# Substitutions at a nanobody's interface with a thioredoxin-like protein

The starting design is a 120-residue nanobody (VHH) that rests its framework against a target helix and lays its CDR3 loop beside a strand. The target is a thioredoxin-like fold domain-containing protein from Pseudomonadota. All structures and binding outcomes here are computed, not measured.

Target sequence: MNRRTFVVAGLLVGSMRLPAQAASALEVIYIGGSDCQPCKAWKNKYKAQWLASAEYRQVTWIEVEPPKLKEAYQERFWPGDLKPILDQLPRKSGTPRFLVVLDGKVVANELGVSHWTRIVEVLRKQLA

Starting nanobody: QVQLQESGGGLVQAGGSLRLSCAASGSISNIDLIGWYRQAPGKEREFVAGIDSSGKIVYADSVKGRFTISRDNDTVYLQMNSLKPEDTAVYYCAAFVSLNSRRRKYSDYWGQGTQVTVSS

Structure prediction before any mutation:
């Protein structure tokens, strides 16, 4: 057996450092507004613990939070590479909203503070 | 880069008090959240108290009314009153710094930790 050959195949070379690809393809998007009282309630109750969690460290966390919650779904406030995610949403209203995105596809969409724990459940299944 | 140094831990009897200090230095202008976390043996690290970029203070439910967080310039304090054996843990100062305002990516910085032991 030739070790030189397996290195090419074993890394996929693509290589090579792509092992992070599976983990780094999982994103969590928060959609809110600076004037949104339920958004402030979520930050008050959950955000500090979320930032220290194992799940947070394994995903890409993205906040879309314009000054007014009514602007939360306007394209100018979304990073350009996330516009395809915005286009997937069946409803472009309501905050706070949380999305789990796997390889560019929305796999969870939860509205409201009380539904945050469903996002954590989804992440634990995806990361298991 | 942010450096965090905790002090003030120790051994105290139940009902007693301790005051923890966290000295922050380095590039601290973009801290979105700074505060205290703790980890007991065999448990996950948990949030205790923090101050966000707007100056809003947040407490975990388990410490409300007993602990007080405050800030004086680059030093963050945690006054811990009415201590209980379940407060026994390593206490960490942590800071979360935004790297990109559009994506709200955070770089997290942690102190080395200070032991708090509450005996009955």
């Amino acid at each position: 057996m030739n070790r030189r050959t397996f290195v090419v195949a074993g890394l996929l070379v693509g290589s090579m450092r792509l092992p992070a690809q599976a983990a780094s393809a999982l994103e969590v998007i928060y959609i809110g507004g600076s004037d949104c009282q339920p958004c402030k309630a979520w930050k008050n109750k959950y955000k500090a613990q979320w930032l220290a969690s194992a799940e947070y460290r394994q995903v890409t966390w993205i906040e879309v939070e314009p000054p007014k919650l009514k602007e939360a779904y306007q394209e100018r406030f979304w990073p350009g590479d996330l516009k395809p995610i915005l286009d997937q949403l069946p409803r472009k209203s309501g905050t706070p909203r949380f999305l789990v995105v796997l390889d560019g596809k929305v796999v969870a969409n939860e509205l409201g503070v009380s539904h945050w724990t469903r996002i954590v459940e989804v992440l634990r299944k995806q990361l298991a | 880069q942010v450096q965090l140094q905790e002090s003030g831990g120790g051994l105290v009897q139940a009902g007693g008090s301790l005051r923890l200090s966290c000295a922050a230095s380095g590039s601290i202008s973009n801290i979105d959240l700074i505060g205290w976390y703790r980890q007991a043996p065999g448990k996950e690290r948990e949030f205790v108290a923090g101050i966000d970029s707007s100056g809003k203070i947040v407490y975990a439910d388990s410490v409300k009314g007993r602990f007080t967080i405050s800030r004086d310039n680059d030093t963050v304090y945690l006054q811990m009153n009415s201590l209980k054996p379940e407060d026994t843990a390593v206490y960490y100062c942590a800071a979360f710094v935004s790297l990109n305002s559009r994506r709200r990516k955070y770089s997290d910085y942690w102190g080395q930790g200070t032991q708090v032991t509450v005996s009955s």

Numbering is sequential along each chain, not by an antibody scheme, and substitutions are always in the binder. Binder L33, Y37 and F47 gather around target A48, Q49 and A52. In CDR3, F96 touches target L51, while R103 and R104 form salt bridges with target D81 and E63, respectively. Binder Y106 lies against target K47, L51 and W61 and hydrogen-bonds to K47 and E63.

## CDR1, CDR2 and the charged stretch of CDR3

Problem: How does predicted affinity change with L33D+V58I?

Solution: It falls. Binder L33 rests on target A48, while V58 only grazes target N44. The variant cannot be placed reliably, so its contacts are unknown. Aspartate probably suits the nonpolar A48 poorly, though the two substitutions are not separated.

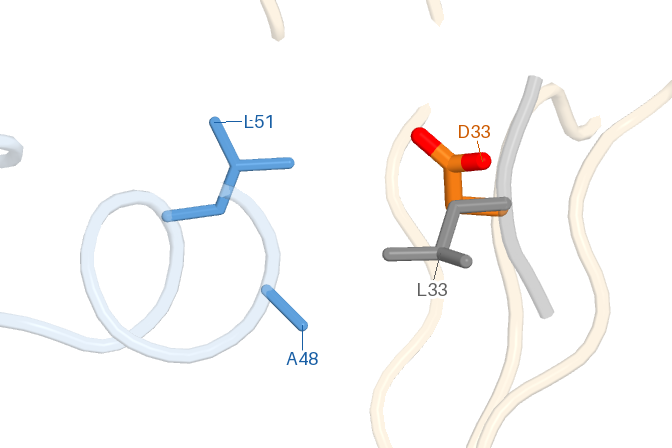
L33D is shown near target A48 and L51, with the old side chain gray, the new one orange and target residues blue. Here and below, any dashes link polar atoms that lie close in one sampled model; a bond that most other predictions lack is treated as absent in the text.

Problem: Is D32E+R103Y tolerated without loss of predicted affinity?

Solution: Yes, predicted affinity even improves, and this variant becomes the baseline, the design on which further substitutions build. Binder position 32 has no steady contact before or after. Y103 gives up arginine's salt bridge to target D81 and backbone bond to E63, and leans on P79. Binder R102 gains a hydrogen bond to the target R76 backbone. Aromatic rings pair well with proline, which may repay the lost bonds.

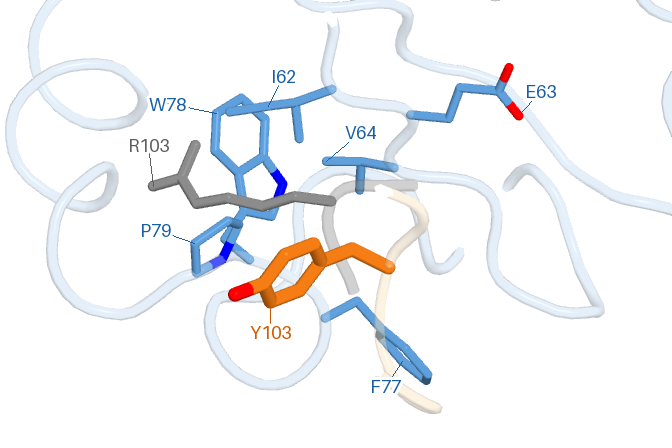
R103Y is shown near target E63, F77, W78 and P79, with the old binder laid onto the new pose.

Problem: Is R102T+R104W predicted to bind worse than the baseline?

Solution: Yes, far worse. Binder R102 hydrogen-bonds to the backbone of target R76 and W78, and R104 forms salt bridges with target E63 and E65. No dependable pose emerges for the variant. Threonine lacks arginine's reach and tryptophan its charge, so these contacts may go unreplaced.

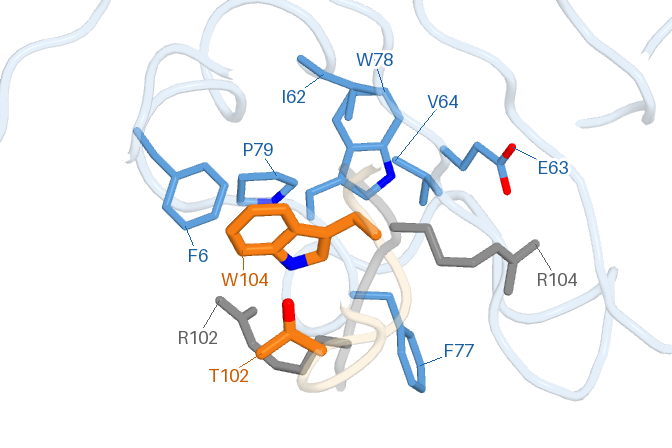
R102T+R104W is shown with target I62, E63, V64, F77 and W78.

Problem: What does K105I+D108L do to predicted affinity?

Solution: It falls sharply. Binder K105 lies against target I62, and D108 just brushes target Y56. The variant's placement is uncertain, and these modest contacts do not explain so large a loss.

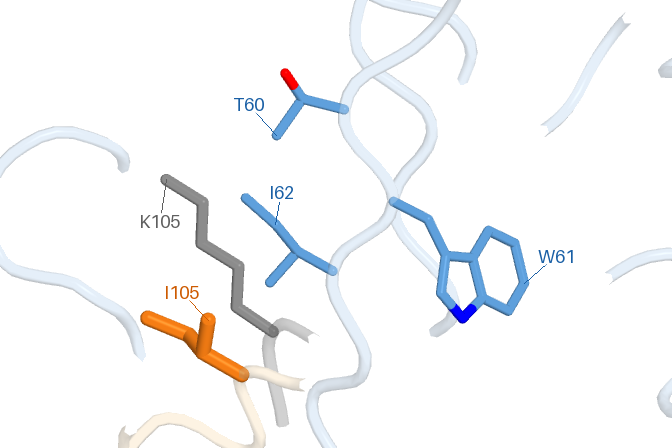
K105I is shown beside target T60, W61 and I62, with the variant laid onto the baseline pose.

Problem: Does predicted affinity survive L99G+R102Y+R104S?

Solution: Yes, it rises greatly, and all three substitutions enter the baseline. Binder Y102 trades arginine's hydrogen bonds for a backbone bond with target E65 and packing against P66, P67 and F77. S104 keeps the backbone bond to target E63, losing the salt bridges but also removing a positive charge near target K43 and K47. Binder position 99 makes no steady contact either way.

The pose shifts: binder L33 reaches target L51, and binder Y37 and R45 move to target R57. Aromatic packing, reduced repulsion and glycine's flexibility could all contribute, and none can be credited alone.

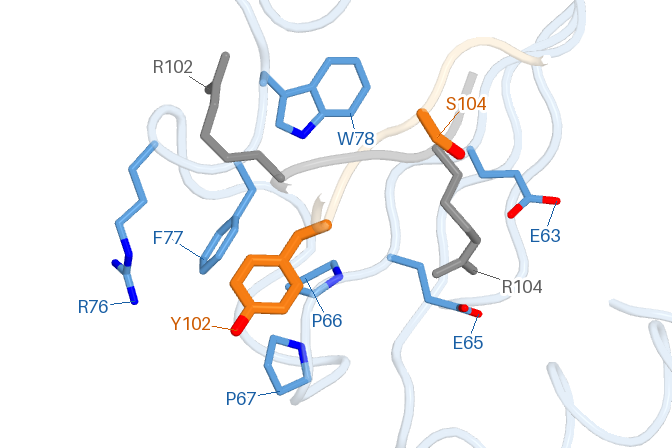
R102Y+R104S is shown with target E63, E65, P66, P67 and F77.

## The aromatic residues of CDR3 and their neighbors

Problem: Is V58Y+Y106L expected to bind more weakly than the baseline?

Solution: Yes, much more weakly. Binder Y106 hydrogen-bonds to target K47 and E63, pairs backbones with W61, and contacts L51, Y56, W61 and E63. Leucine keeps only the packing on L51 and W61. Binder position 58 moves from target A48 and A52 to N44 and A48, and binder D52 and K56 lose contacts with that helix. Either substitution could be costly.

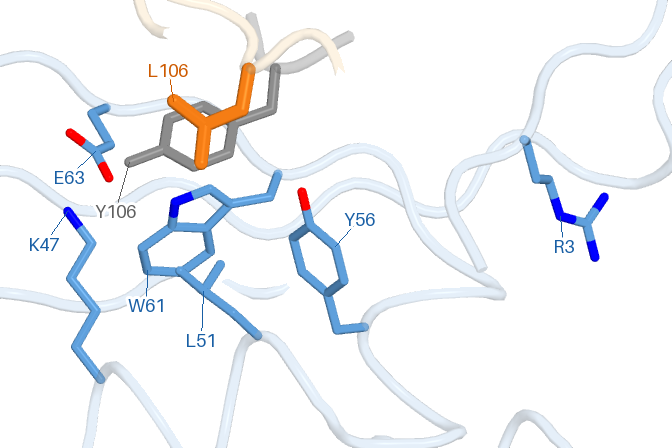
Y106L is shown among target K47, L51, Y56, W61 and E63.

Problem: How does predicted affinity respond to F96Y+Y106F?

Solution: It drops steeply, and the variant has no trustworthy pose. One hydroxyl is added where binder F96 meets target L51 and Y56, and another is removed where Y106 bonds to target K47 and E63. Both rings remain, which suggests that the placement of polar groups matters at one or both sites.

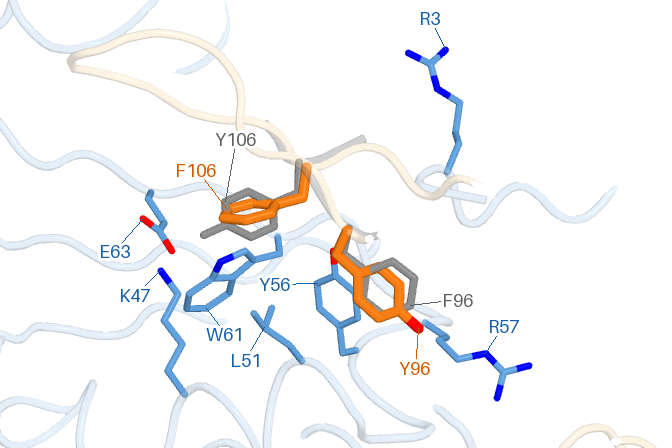
F96Y+Y106F is shown with target K47, L51, Y56, W61 and E63.

Problem: Is E32T+Y102F+Y103N tolerated with predicted affinity intact?

Solution: No, much of it is lost. In the baseline, binder E32 now forms a salt bridge with target K47, Y102 covers target P66, P67 and F77, and Y103 touches target P79. The variant cannot be positioned with confidence. Losing the charge at 32 or the ring at 103 may be responsible, though Y102F cannot be cleared.

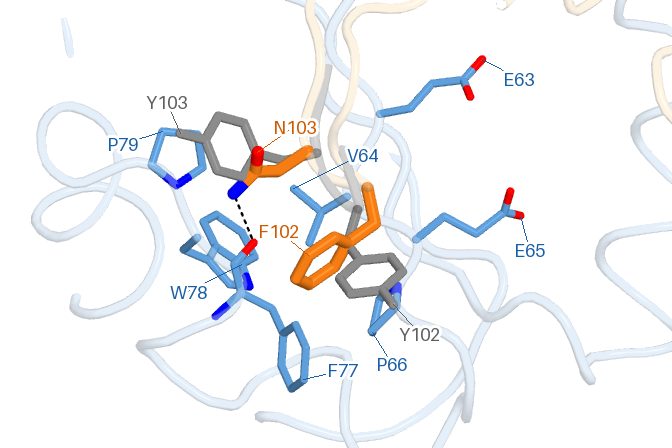
Y102F+Y103N is shown near target E65, P66, F77 and P79.

Problem: Is S104D+Y106R a weaker predicted binder than the baseline?

Solution: Yes, by a wide margin. Binder S104 and Y106 pair their backbones with target E63 and W61, but the variant's contacts are unresolved. Aspartate may repel E63, while arginine would replace a well-packed ring with a positive charge near target K47.

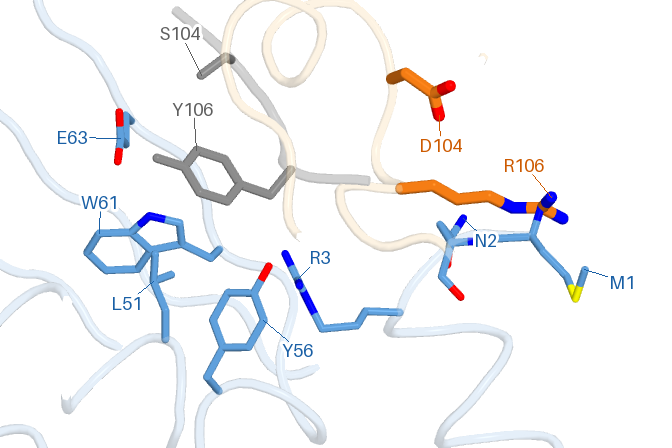
S104D+Y106R is shown with target L51, Y56, W61 and E63, with the variant laid onto the baseline pose.

Problem: What happens to predicted affinity with E32R+L33A+Y106D?

Solution: It falls heavily, with no reliable binding arrangement. The substitutions reverse the charge facing target K47, shorten the side chain on target L51, and put an acid where tyrosine bonds to target E63. Each is a plausible cause.

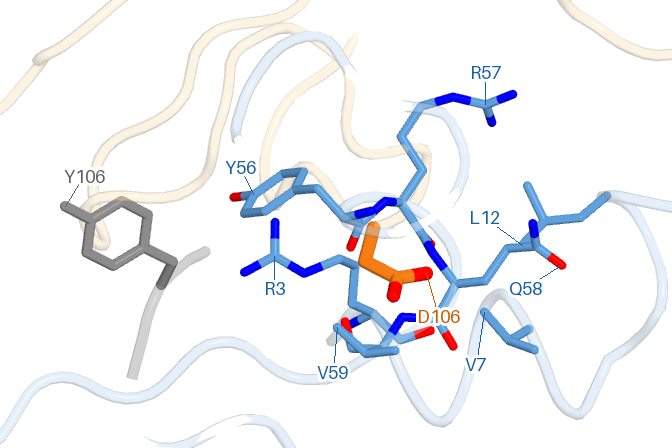
Y106D is shown with target Y56, R57, Q58 and V59, with the variant laid onto the baseline pose.

Problem: Can the binder take F96W+Y102W without losing predicted affinity?

Solution: No, the predicted loss is large. W96 still contacts target L51 and Y56 and adds a hydrogen bond to the L51 backbone. W102 keeps target E65, P66 and F77 but loses P67, and binder D108 loses its hydrogen bond and packing with target Y56. The larger rings may disturb the surrounding fit more than the new bond repays.

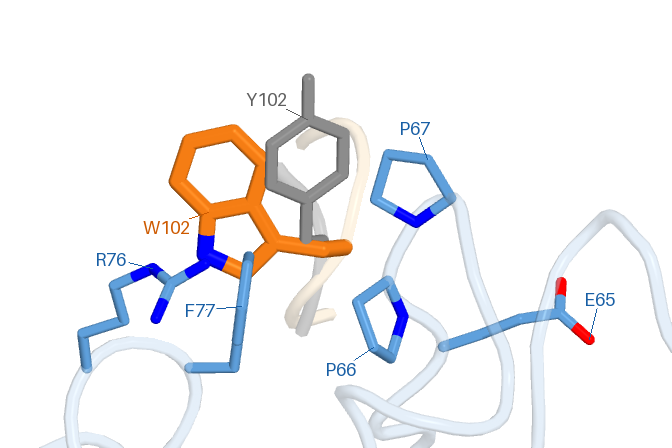
Y102W is shown beside target E65, P66, P67, R76 and F77.

Problem: Is Y103L+Y106L predicted to bind less well than the baseline?

Solution: Yes, far less well. L103 keeps target P79 and adds L82. L106 still touches target L51, Y56 and W61 but makes none of tyrosine's hydrogen bonds. Binder F96 also lets go of target L51, and Y102 of target P67. Nonpolar contact alone seems a poor replacement for what Y106 supplies, although Y103L may share the cost.

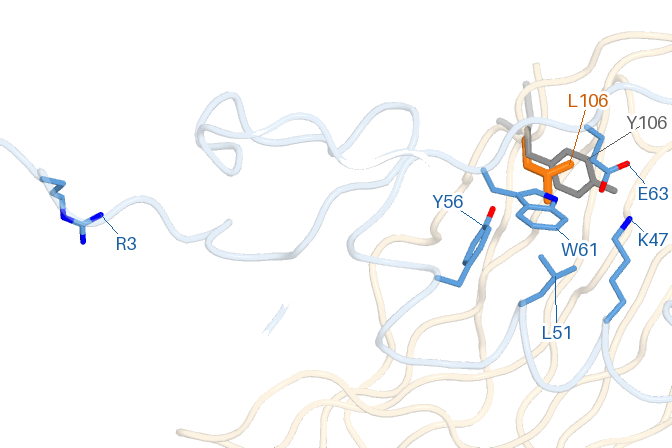
Y106L is shown with target K47, L51, Y56, W61 and E63.

Problem: How does F96H+S104Y affect predicted affinity?

Solution: It declines. H96 retains target L51 and Y56 and gains a hydrogen bond to the L51 backbone. Y104 keeps its backbone bond with target E63 and now also packs against it. The contacts do not explain the decline, though burying a more polar ring at 96 may carry a cost.

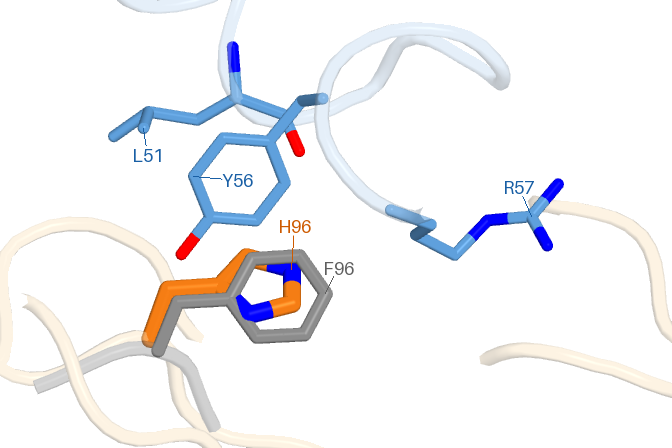
F96H is shown next to target L51, Y56 and R57.

## The target's helical face and proline loops

Problem: Is predicted affinity preserved with F96I+Y106L?

Solution: No, it drops. I96 touches target L51 and Y56 as phenylalanine does, and target R57 gains a hydrogen bond from binder Y37 and a salt bridge from D108 while losing its bond with binder R45. L106, however, retains only packing on target W61, which makes it the likelier cause.

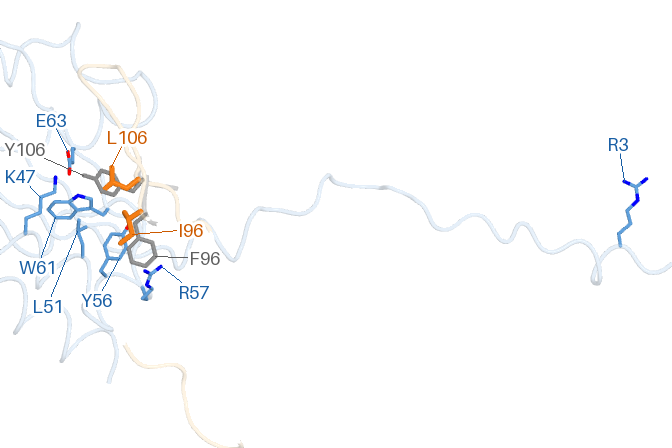
F96I+Y106L is shown among target K47, L51, Y56, R57, W61 and E63.

Problem: Is D52E+Y102P worse than the baseline in predicted binding?

Solution: Yes, far worse. Binder D52 touches target A48, whereas E52 finds no steady partner. P102 keeps its contacts with target E65, P66 and F77 but misses P67. The salt bridge from binder E32 to target K47 also disappears, and binder R45 sits near the like-charged target R57. The penalty may be spread across the interface.

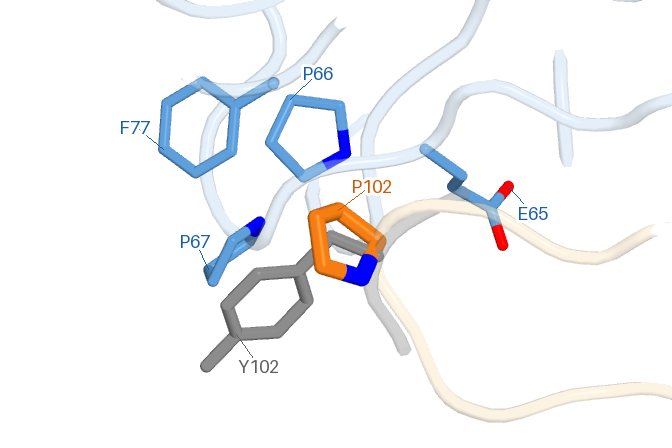
Y102P is shown against target E65, P66, P67 and F77.

Problem: What change in predicted affinity follows L33I+Y106L?

Solution: It falls a long way. Binder position 33 moves from target L51 to K47, and L106 holds only target W61. Binder E32 ends up near target E63, acid beside acid. Lost hydrogen bonds, thinner cover on L51 and repulsion may all play a part.

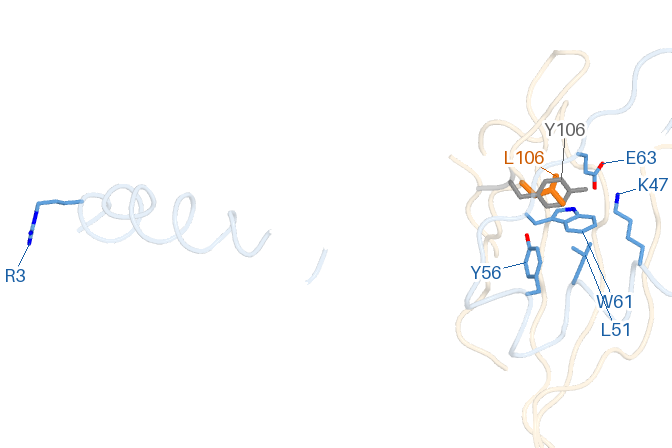
Y106L is shown near target K47, L51, Y56, W61 and E63.

Problem: Is L33F+F96I tolerated without a drop in predicted affinity?

Solution: Yes, predicted affinity improves, and the variant becomes the baseline. F33 spans target A48, L51 and A52, where leucine reaches only L51. I96 keeps target L51 and Y56 and adds R57, which also gains a hydrogen bond from binder Y37. Binder Y106 trades packing on target Y56 for K47. A larger residue at 33 and a smaller one at 96 may fit the helical face better as a pair, but neither is tested alone.

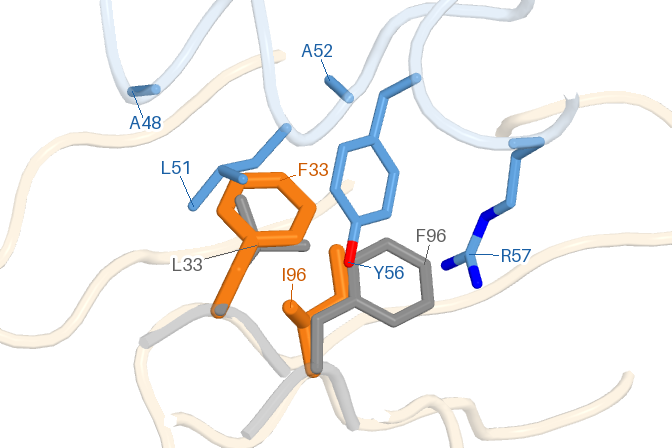
L33F+F96I is shown with target A48, L51, A52, Y56 and R57.

Problem: Is F33L+Y102R+Y103H expected to bind worse than the baseline?

Solution: Yes, it is worse. L33 retreats to target L51 alone. R102 merely skims target F77, losing tyrosine's contacts with E65, P66 and P67. H103 keeps target P79 but not I62 and L82, which Y103 reaches in this baseline. Reduced packing across these sites probably accounts for the loss.

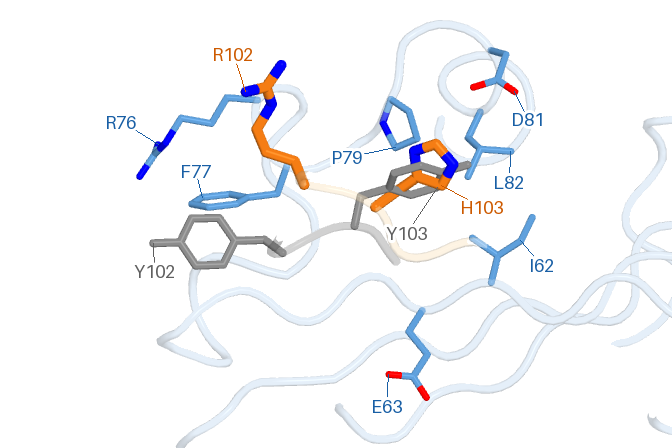
Y102R+Y103H is shown near target I62, R76, F77, P79 and L82.

## The whole interface

The best design carries D32E+L33F+F96I+L99G+R102Y+R103Y+R104S. It is predicted to bind far better than the starting design, and its interface is modelled with confidence.

Final nanobody: QVQLQESGGGLVQAGGSLRLSCAASGSISNIEFIGWYRQAPGKEREFVAGIDSSGKIVYADSVKGRFTISRDNDTVYLQMNSLKPEDTAVYYCAAIVSGNSYYSKYSDYWGQGTQVTVSS

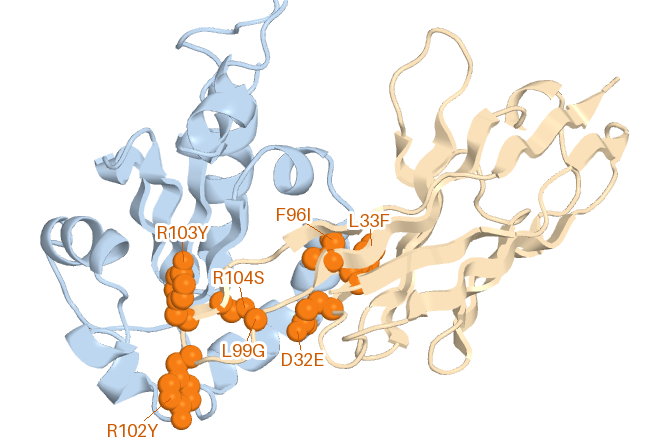
The final complex is shown with the target pale blue, the binder pale orange and the side chains that differ from the start as orange spheres.

The predictions favor a CDR3 that runs along the target strand, with the backbones of binder 102, 104 and 106 bonded to target E65, E63 and W61. They favor tyrosine at 106, where it combines packing with hydrogen bonds to target K47 and E63. Every variant that replaces it fares worse, although each carries another substitution too. Tyrosines are also preferred at binder 102, over target P66, P67 and F77, and at 103, over target I62, P79 and L82, with a small, neutral serine at 104.

On the helical face, the predictions favor phenylalanine at binder 33 together with isoleucine at 96, covering target A48, L51, A52 and Y56. Polar contacts surround this patch: binder E32 pairs with target K47, binder D108 and Y37 with target R57, and binder K56 with target N44.

The predictions discourage acids at binder 33, 104 or 106, and tyrosine, histidine or tryptophan at 96. They also discourage replacing the CDR3 tyrosines, even with other aromatic residues. These cautions come from combined substitutions, so they are firmer for the combinations than for any single residue.